# A nanobody against the histidine loops of a nitrite reductase

The most distinctive residue of this site is a histidine, one of a pair that in Rieske-type domains typically helps hold an iron-sulfur cluster. The target is a nitrite reductase from Planctomycetia, possibly one domain of it, and the binder is a nanobody (VHH). Every structure and binding effect described here comes from computation; none has been measured at the bench.

Target sequence: MSDFQSVAKAGDIPEGQGRCFPVNGTMVGVFQHQGEYFAINDFCPHMGASLSEGPVADDGSVMCPWHAWCFSIKDGKWLDNSNSGIKTPTYEVRLEGEQIQVCVPPPDTPAQSEDSGDDSSDEGATEVSDES

Starting nanobody: QVQLQESGGGLVQAGGSLRLSCAASGSTSNIAATDWDRQAPGKQRELVATIHKIGSKFYADSVKGRFTISRDNAKNTVYLQMNSLKPEDTAVYYCNARVRIGEYELEEYWGQGTQVTVSS

Structure prediction before any mutation:
Amino acid sequence: MSDFQSVAKAGDIPEGQGRCFPVNGTMVGVFQHQGEYFAINDFCPHMGASLSEGPVADDGSVMCPWHAWCFSIKDGKWLDNSNSGIKTPTYEVRLEGEQIQVCVPPPDTPAQSEDSGDDSSDEGATEVSDES
Amino acid sequence: QVQLQESGGGLVQAGGSLRLSCAASGSTSNIAATDWDRQAPGKQRELVATIHKIGSKFYADSVKGRFTISRDNAKNTVYLQMNSLKPEDTAVYYCNARVRIGEYELEEYWGQGTQVTVSS
């Protein structure tokens, strides 16, 4: 992804922690887990709490500080009910030299005019899968 | 309504181990997470460890590598294994259940606490 932006230096985000950065109009939570960096939208899709302020587990999940929803920092999926289809967006992140860089498209990109998402999405939606 | 009963506290020498138990009863099916907190004399209560209903485990930095939280679903009991204990671990340890009572609401239920004393 050609539009990477530097958000921090290596080491600024301690192992097992996350920090929030504004990138192209989006608040991005960037986490270090087991020596790797991961980036997800910082807003919990439930009520908008800051995910980077939540604790991170060794299994790569982060717990939202408000209502204890757990998300994978790797793929953004809501883990409390993995069949729900609920997730937070994820972004590419890389370490370039000593710079942690994240690639985030602008939030109002015109590309939204597609029939993207792929409707086929209605097909496996699985929303009624109740794991309670 | 959820009721919590802690046990397993006591006096132990530095370097020793204890295992705390938190037995839950009542309407336990909606417990989203169970926490262990502690409060030392003259200090504010602090979160020590959490186990989420999906099995994810979270620890305060001060106890990582020494304490392990776990759960036995058949007994509705959460455990805190405390190894390599230090005098600064001396505190009353409380179990807390965070229970979903609606899509947007959690209620907290607390046990009465169990004393852990670590002597040098």

Residues are numbered sequentially along each chain, so nanobody numbers may differ from standard antibody schemes.

The histidine is target H67. Its neighbor in space, H46, sits on another loop beside M47. Around them lie a nonpolar patch (M63, A68, C70, L79), a stretch from P55 to A57, and one prominent acid, D80. In the starting pose, the nanobody's CDR3 covers the histidine loops, while CDR2 lies over the nonpolar patch and reaches D80. This start is the first working design.

## CDR3 over the histidine loops

The first step is H52→K + R100→Q + Y104→V + L106→T. Binder H52, in CDR2, packs against target M63, A68 and C70 and hydrogen-bonds to the backbone of A68. In CDR3, R100 bonds to the backbone of H67 and A68 and forms a salt bridge with D80; Y104 packs on H46 and M47, and L106 on H67. In this variant, the binder's predicted hold on the target is weaker, so the working design stays. K52 keeps the A68 bond and gains a salt bridge to D80, but loses its packing. Q100 and T106 hold nothing steadily, and V104 moves to W69, W78 and E131 as the pose shifts. The new salt bridge probably does not repay the lost contacts.

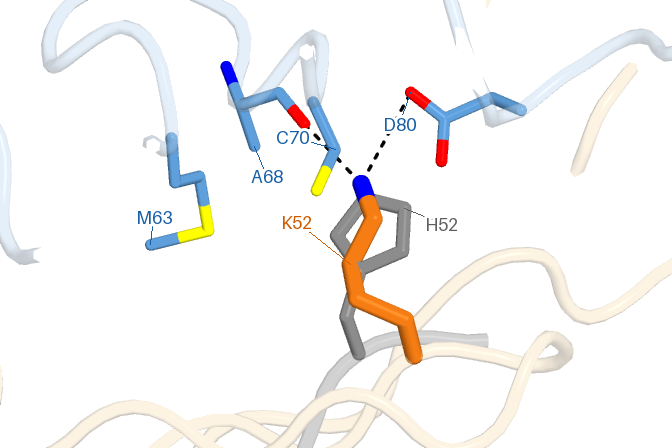
Close-up of H52→K, with the old side chain gray, the new one orange and target residues M63, A68, C70 and D80 blue. These views use one predicted model apiece and draw its polar contacts as dashes; the text counts only contacts that most of the models share.

The next step is K53→F + R98→Y + Y104→L + L106→K. Binder K53 packs along target D80, R98 only grazes M63 and A68, and Y104 and L106 cover the histidine loops. Introduced into the binder, these mutations give a predicted affinity that is severely compromised, and they are dropped. The model finds no reliable placement, so there are no new contacts to read. One plausible problem is K106, which puts a charge where a nonpolar side chain packed on H67.

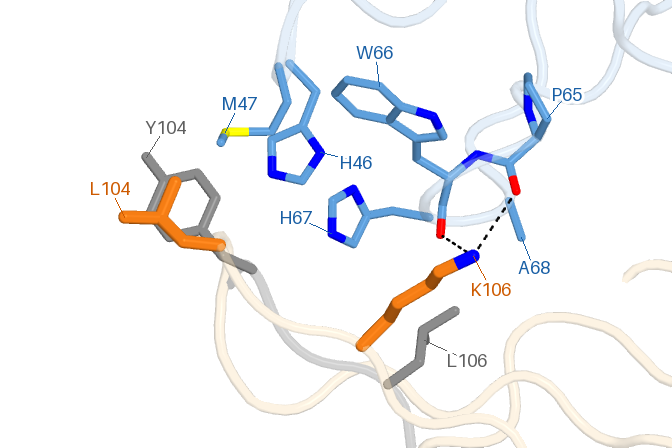
Close-up of Y104→L and L106→K, with target residues H46, M47, P65, W66, H67 and A68.

Now K53→M + R98→Y + R100→N + E103→S. The first three replace basic side chains near D80, M63 and the H67 loop; binder E103 bonds to target H46 through its own backbone. The predicted classification is strongly affinity-reducing, and the working design is kept. The variant's pose cannot be trusted. N100 is short and uncharged, so it probably cannot replace R100's long reach and salt bridge.

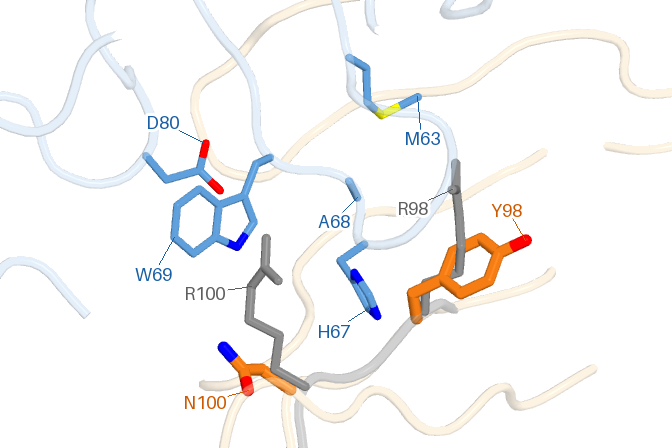
Close-up of R98→Y and R100→N, with the variant laid onto the earlier design's pose near target residues M63, H67, A68, W69 and D80.

K53→Q + R100→I + E103→S changes the same D80-facing pair, K53 and R100, together with E103 beside H46. Predicted binding after these mutations is much weaker, and none is carried forward. Again the complex has no dependable pose. I100 has a nonpolar side chain that can neither hydrogen-bond nor pair with D80, a likely handicap, though the step does not isolate it.

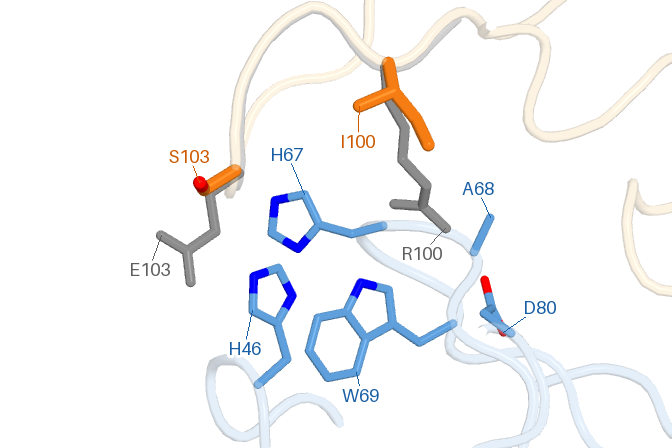
Close-up of R100→I and E103→S, with the variant laid onto the earlier design's pose near target residues H46, H67, A68, W69 and D80.

## CDR2 across the nonpolar patch

I54→K + S56→N + K57→T + F58→Y moves to CDR2. Binder I54 packs on target C70 and L79; S56 hydrogen-bonds to D59 and S61; K57 grazes A57 and D58; F58 spreads over P55, V56, A57, M63 and C70. In this variant, the binder's predicted hold is far weaker, and the working design is unchanged. No contacts can be assigned with confidence. K54 may be the hardest change to absorb, since it brings a charge to a nonpolar contact.

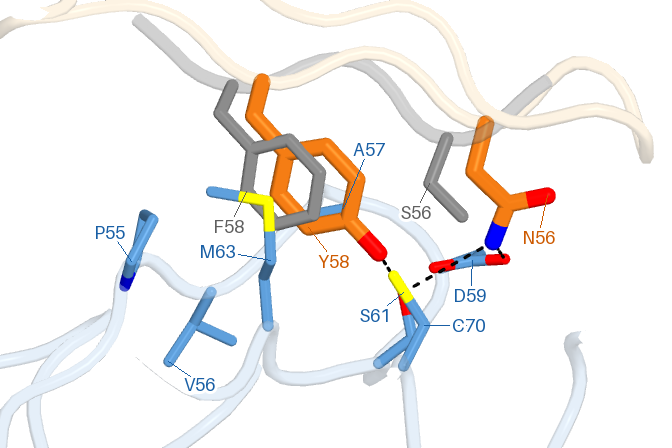
Close-up of S56→N and F58→Y, with target residues P55, V56, A57, D59, S61, M63 and C70.

I54→Y + S56→Y + R98→P touches the C70/L79 contact, the hydrogen bonds to D59 and S61, and R98's light contact with M63 and A68. Introduced together, the mutations give a predicted affinity that is badly compromised, so they are discarded. The modelled interface does not settle. Two tyrosines are much bulkier than the isoleucine and serine they replace, and crowding is a reasonable guess.

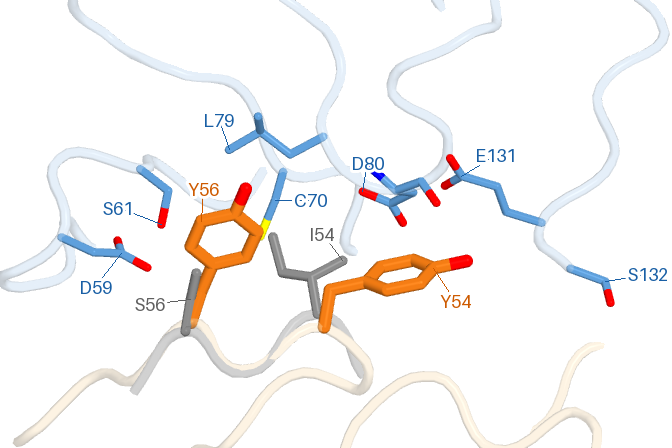
Close-up of I54→Y and S56→Y, with the variant laid onto the earlier design's pose near target residues D59, S61, C70, L79, D80, E131 and S132.

I54→Y + S56→V + L106→I alters the C70/L79 contact, the D59 and S61 hydrogen bonds, and the packing on H67. The predicted classification is affinity-reducing by a wide margin, and the working design stands. The model offers no firm pose. Valine's side chain cannot hydrogen-bond, so the link to D59 and S61 is a likely loss.

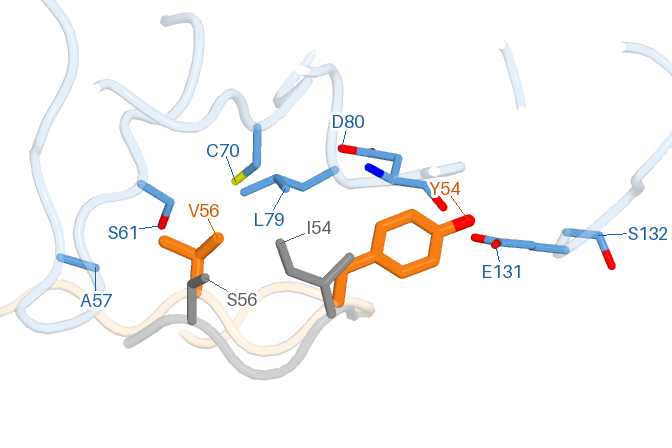
Close-up of I54→Y and S56→V, with the variant laid onto the earlier design's pose near target residues A57, S61, C70, L79, D80, E131 and S132.

## Where CDR2 and CDR3 meet at D80

K53→N + S56→N + R100→W + L106→P changes both residues that reach target D80, plus S56 at D59 and S61 and L106 at H67. Predicted binding after these mutations is much weaker, and they are not kept. With no convincing pose, the contacts cannot say which of the four is responsible.

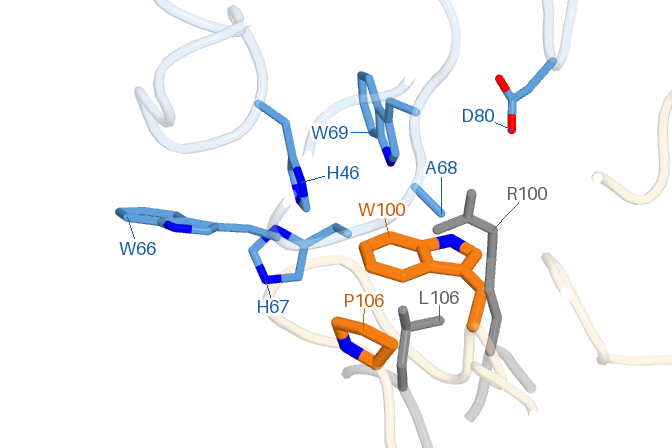
Close-up of R100→W and L106→P, with target residues H46, W66, H67, A68, W69 and D80.

K53→H + F58→W + Y104→K alters the packing on D80, the broad nonpolar contact running from P55 to C70, and the aromatic packing on H46 and M47. In this variant, the binder's hold is predicted to be far weaker, leaving the working design in place. The placement is unreliable. K104 exchanges an aromatic ring for a flexible charged chain, which probably suits M47 poorly.

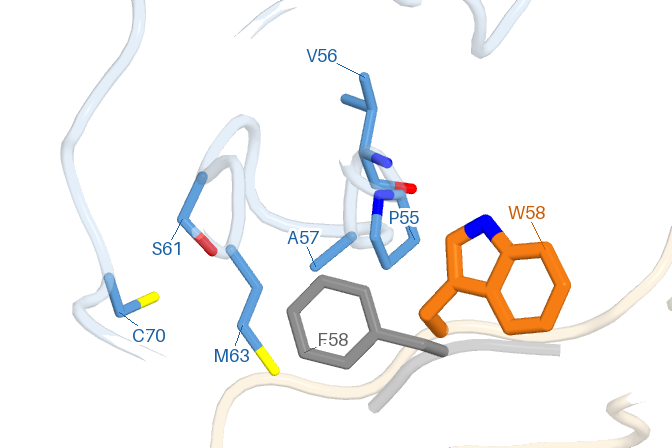
Close-up of F58→W, with target residues P55, V56, A57, S61, M63 and C70.

K53→H + I54→V + R100→W + E105→D again centers on D80. K53 packs on it, R100 pairs with it and bonds to the backbone of H67 and A68, I54 packs on C70 and L79, and E105 has no steady contact. Introduced into the binder, these mutations give a predicted affinity that is improved, and all four enter the working design. H53 now hydrogen-bonds to D80 as well as packing on it. W100 keeps the bond to the H67 backbone and packs on D80; V54 keeps only C70, and H52 loses A68. Histidine and tryptophan both combine ring surface with hydrogen-bonding ability, a likely advantage here. Each also appears in an earlier losing combination, so neither is sufficient alone.

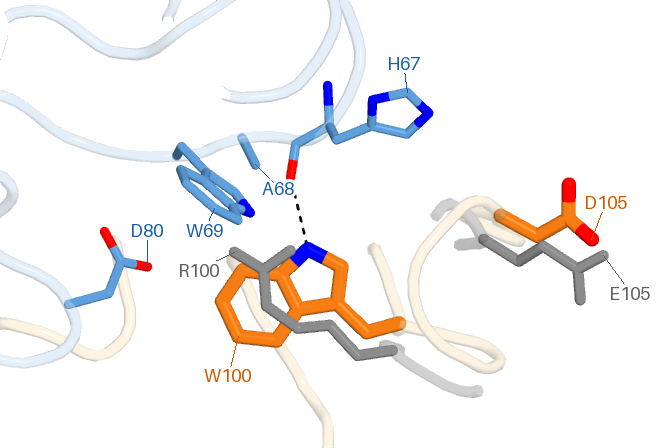
Close-up of R100→W and E105→D, with target residues H67, A68, W69 and D80.

V54→I + R98→H + W100→R starts from that updated design, where V54 packs on C70, R98 on M63, and W100 serves H67 and D80. The predicted classification is strongly affinity-reducing, and the mutations are rejected. No trustworthy pose emerges. I54 and R100 were both accommodated in the starting nanobody, so the difficulty may lie in H98 or in the new surroundings; the contacts do not decide.

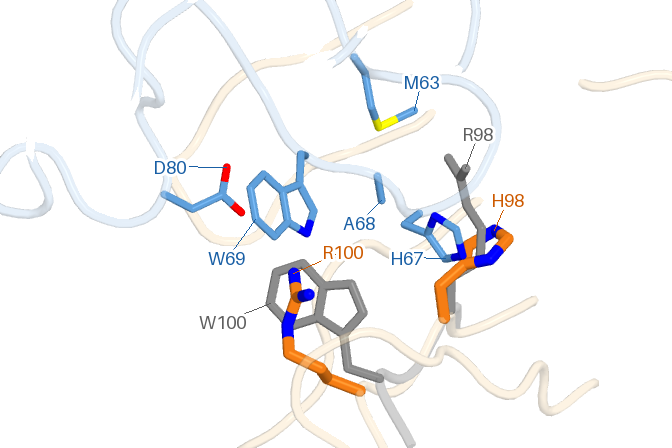
Close-up of R98→H and W100→R, with target residues M63, H67, A68, W69 and D80.

V54→E + K57→L + R98→T + L106→W alters the contacts with C70, M63 and H67, along with K57's light touch on A57 and D58. Predicted binding after these mutations is much weaker, so the working design remains. Its pose is unresolved. E54 places a negative charge where a small nonpolar side chain packs, a probable penalty.

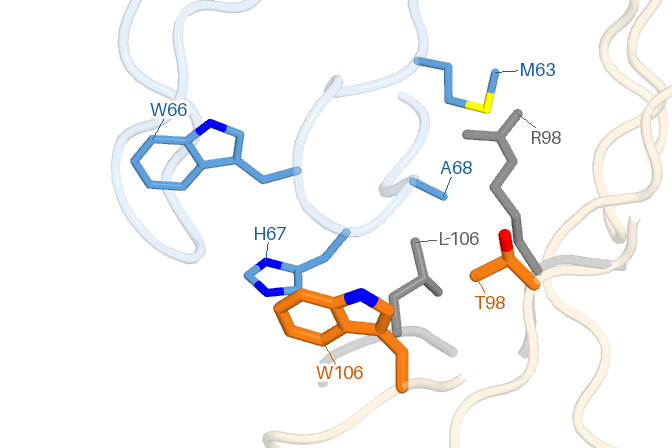
Close-up of R98→T and L106→W, with the variant laid onto the earlier design's pose near target residues M63, W66, H67 and A68.

## CDR1 beside A68, CDR3 beside M47

A32→P + Y104→F + L106→M brings in CDR1, where A32 just brushes target A68. Y104 packs on M47 and its backbone bonds to H67, while L106 packs on H67. In this variant, the binder's predicted hold is stronger, and all three mutations are carried forward. P32 now packs on A68, while F104 and M106 preserve the contacts of the residues they replace. The extra nonpolar contact from P32 may help, but the three mutations are not separated. The tyrosine hydroxyl, at least, appears dispensable.

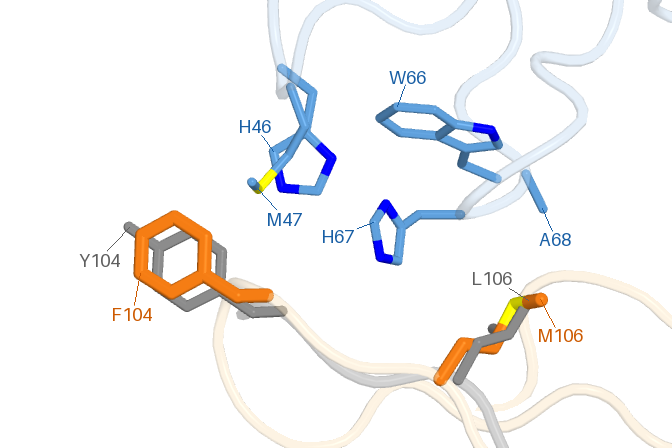
Close-up of Y104→F and L106→M, with target residues H46, M47, W66, H67 and A68.

## H52 and F58 around M63

K57→T + F58→Y + W100→R + D105→E acts on K57 near A57 and D58, F58 over P55, V56, A57 and M63, W100 on H67, W69 and D80, and D105 at the margin of H67. Introduced together, they give a predicted affinity that is severely compromised, and the working design is retained. The pose is again uncertain. Y58 adds a polar hydroxyl to a ring in largely nonpolar surroundings, which may be costly.

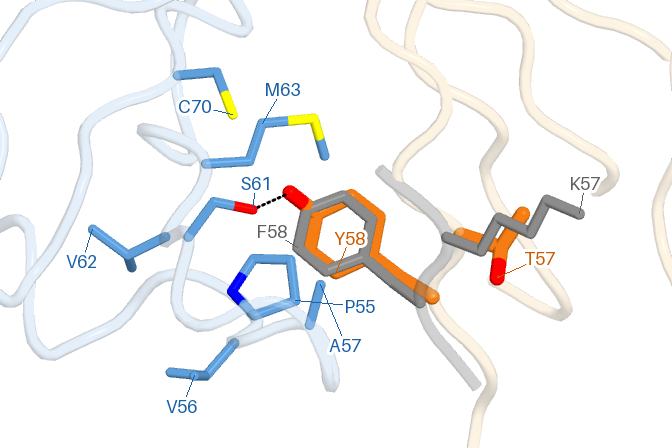
Close-up of K57→T and F58→Y, with target residues P55, V56, A57, S61, V62, M63 and C70.

T50→L + H52→Y + F58→W + D105→S changes three CDR2 residues that all pack on target M63. H52 also packs on C70 and hydrogen-bonds to D80 and the A68 backbone; D105 barely meets H67. The predicted classification is affinity-reducing, by a large margin, and nothing is kept. The model cannot place the variant securely. All three CDR2 replacements are larger, so crowding around M63 is a fair inference.

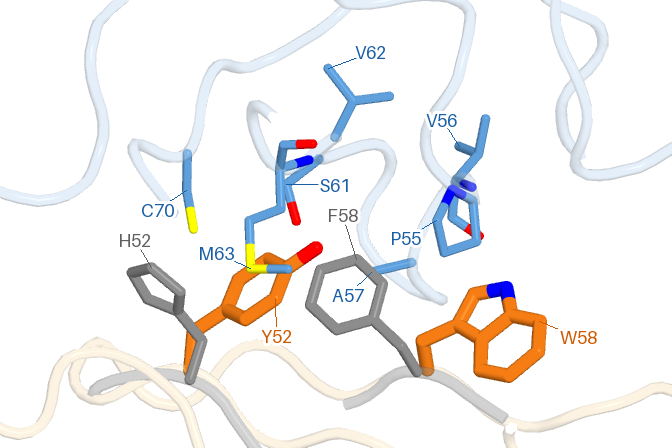
Close-up of H52→Y and F58→W, with target residues P55, V56, A57, S61, V62, M63 and C70.

H52→F + K57→M + W100→L alters H52's mix of packing and hydrogen bonds, K57's weak contact, and W100's hold on H67, W69 and D80. Predicted binding after these mutations is weaker, and the working design stays. F52 packs on P55, A57, S61, M63 and C70, and L100 on H67, but the pose shifts: T50 leaves M63, and F58 leaves P55 and V56. Neither new side chain can hydrogen-bond, so the added packing probably fails to cover the lost polar contacts.

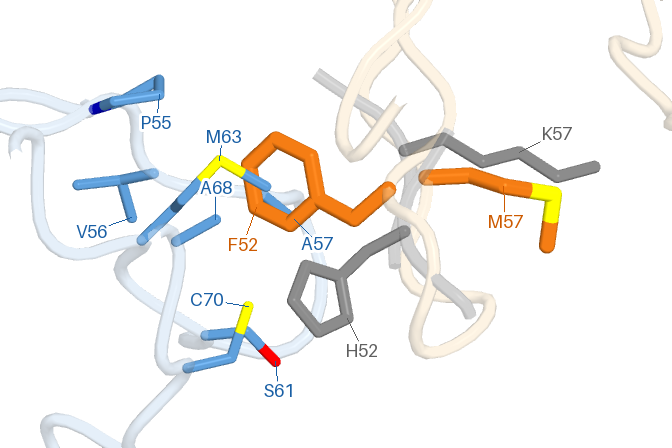
Close-up of H52→F and K57→M, with target residues P55, V56, A57, S61, M63, A68 and C70.

H52→L + E103→V + F104→S + M106→N affects H52's contacts, the backbone bond from E103 to H46, F104's packing on M47, and M106's packing on H67. In this variant, the binder's predicted hold is far weaker, and the mutations are set aside. No stable picture of the interface results. S104 and N106 are polar replacements for nonpolar packing residues, a likely part of the loss.

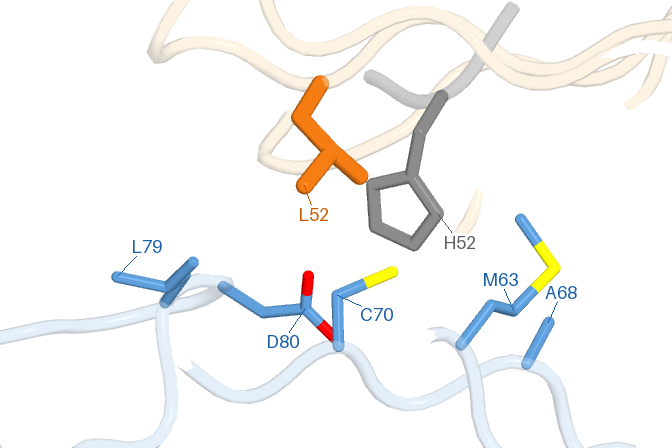
Close-up of H52→L, with target residues M63, A68, C70, L79 and D80.

## What this target wants from a binder

The best design overall is the one created by A32→P + Y104→F + L106→M on top of K53→H + I54→V + R100→W + E105→D. Its affinity is predicted to be far better than the start's, with moderate confidence in the modelled interface.

Best design: QVQLQESGGGLVQAGGSLRLSCAASGSTSNIPATDWDRQAPGKQRELVATIHHVGSKFYADSVKGRFTISRDNAKNTVYLQMNSLKPEDTAVYYCNARVWIGEFDMEEYWGQGTQVTVSS

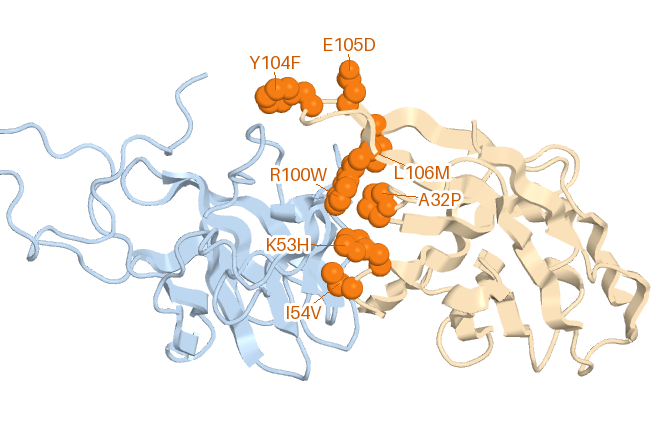
The whole complex, with the target pale blue, the binder pale orange, and side chains that differ from the start shown as orange spheres.

The predictions favor a CDR3 that covers H67 and M47 with nonpolar surface: an aromatic residue at 104 and a flexible nonpolar one, leucine or methionine, at 106. At 100, tryptophan suits the best design, bonding to the H67 backbone and packing on W69 and D80. Arginine served the start, but both returns to it came with other mutations and fared badly.

In CDR2, they favor histidine at 52, which joins nonpolar packing to hydrogen bonds; lysine, tyrosine, phenylalanine and leucine all appear in weaker variants. Histidine at 53 can engage D80, given suitable partners. A modest nonpolar residue fits 54, serine at 56 reaches D59 and S61, and phenylalanine at 58 covers the surface from P55 to M63. Proline at 32 adds contact with A68.

The changes to avoid are charges at 54, 104 or 106, small polar residues at 104 and 106, and extra bulk around M63. These cautions are provisional, because every step combines several mutations. E103 deserves particular care: its contact with H46 comes from the backbone, so the side-chain changes tried there do not show what that position needs.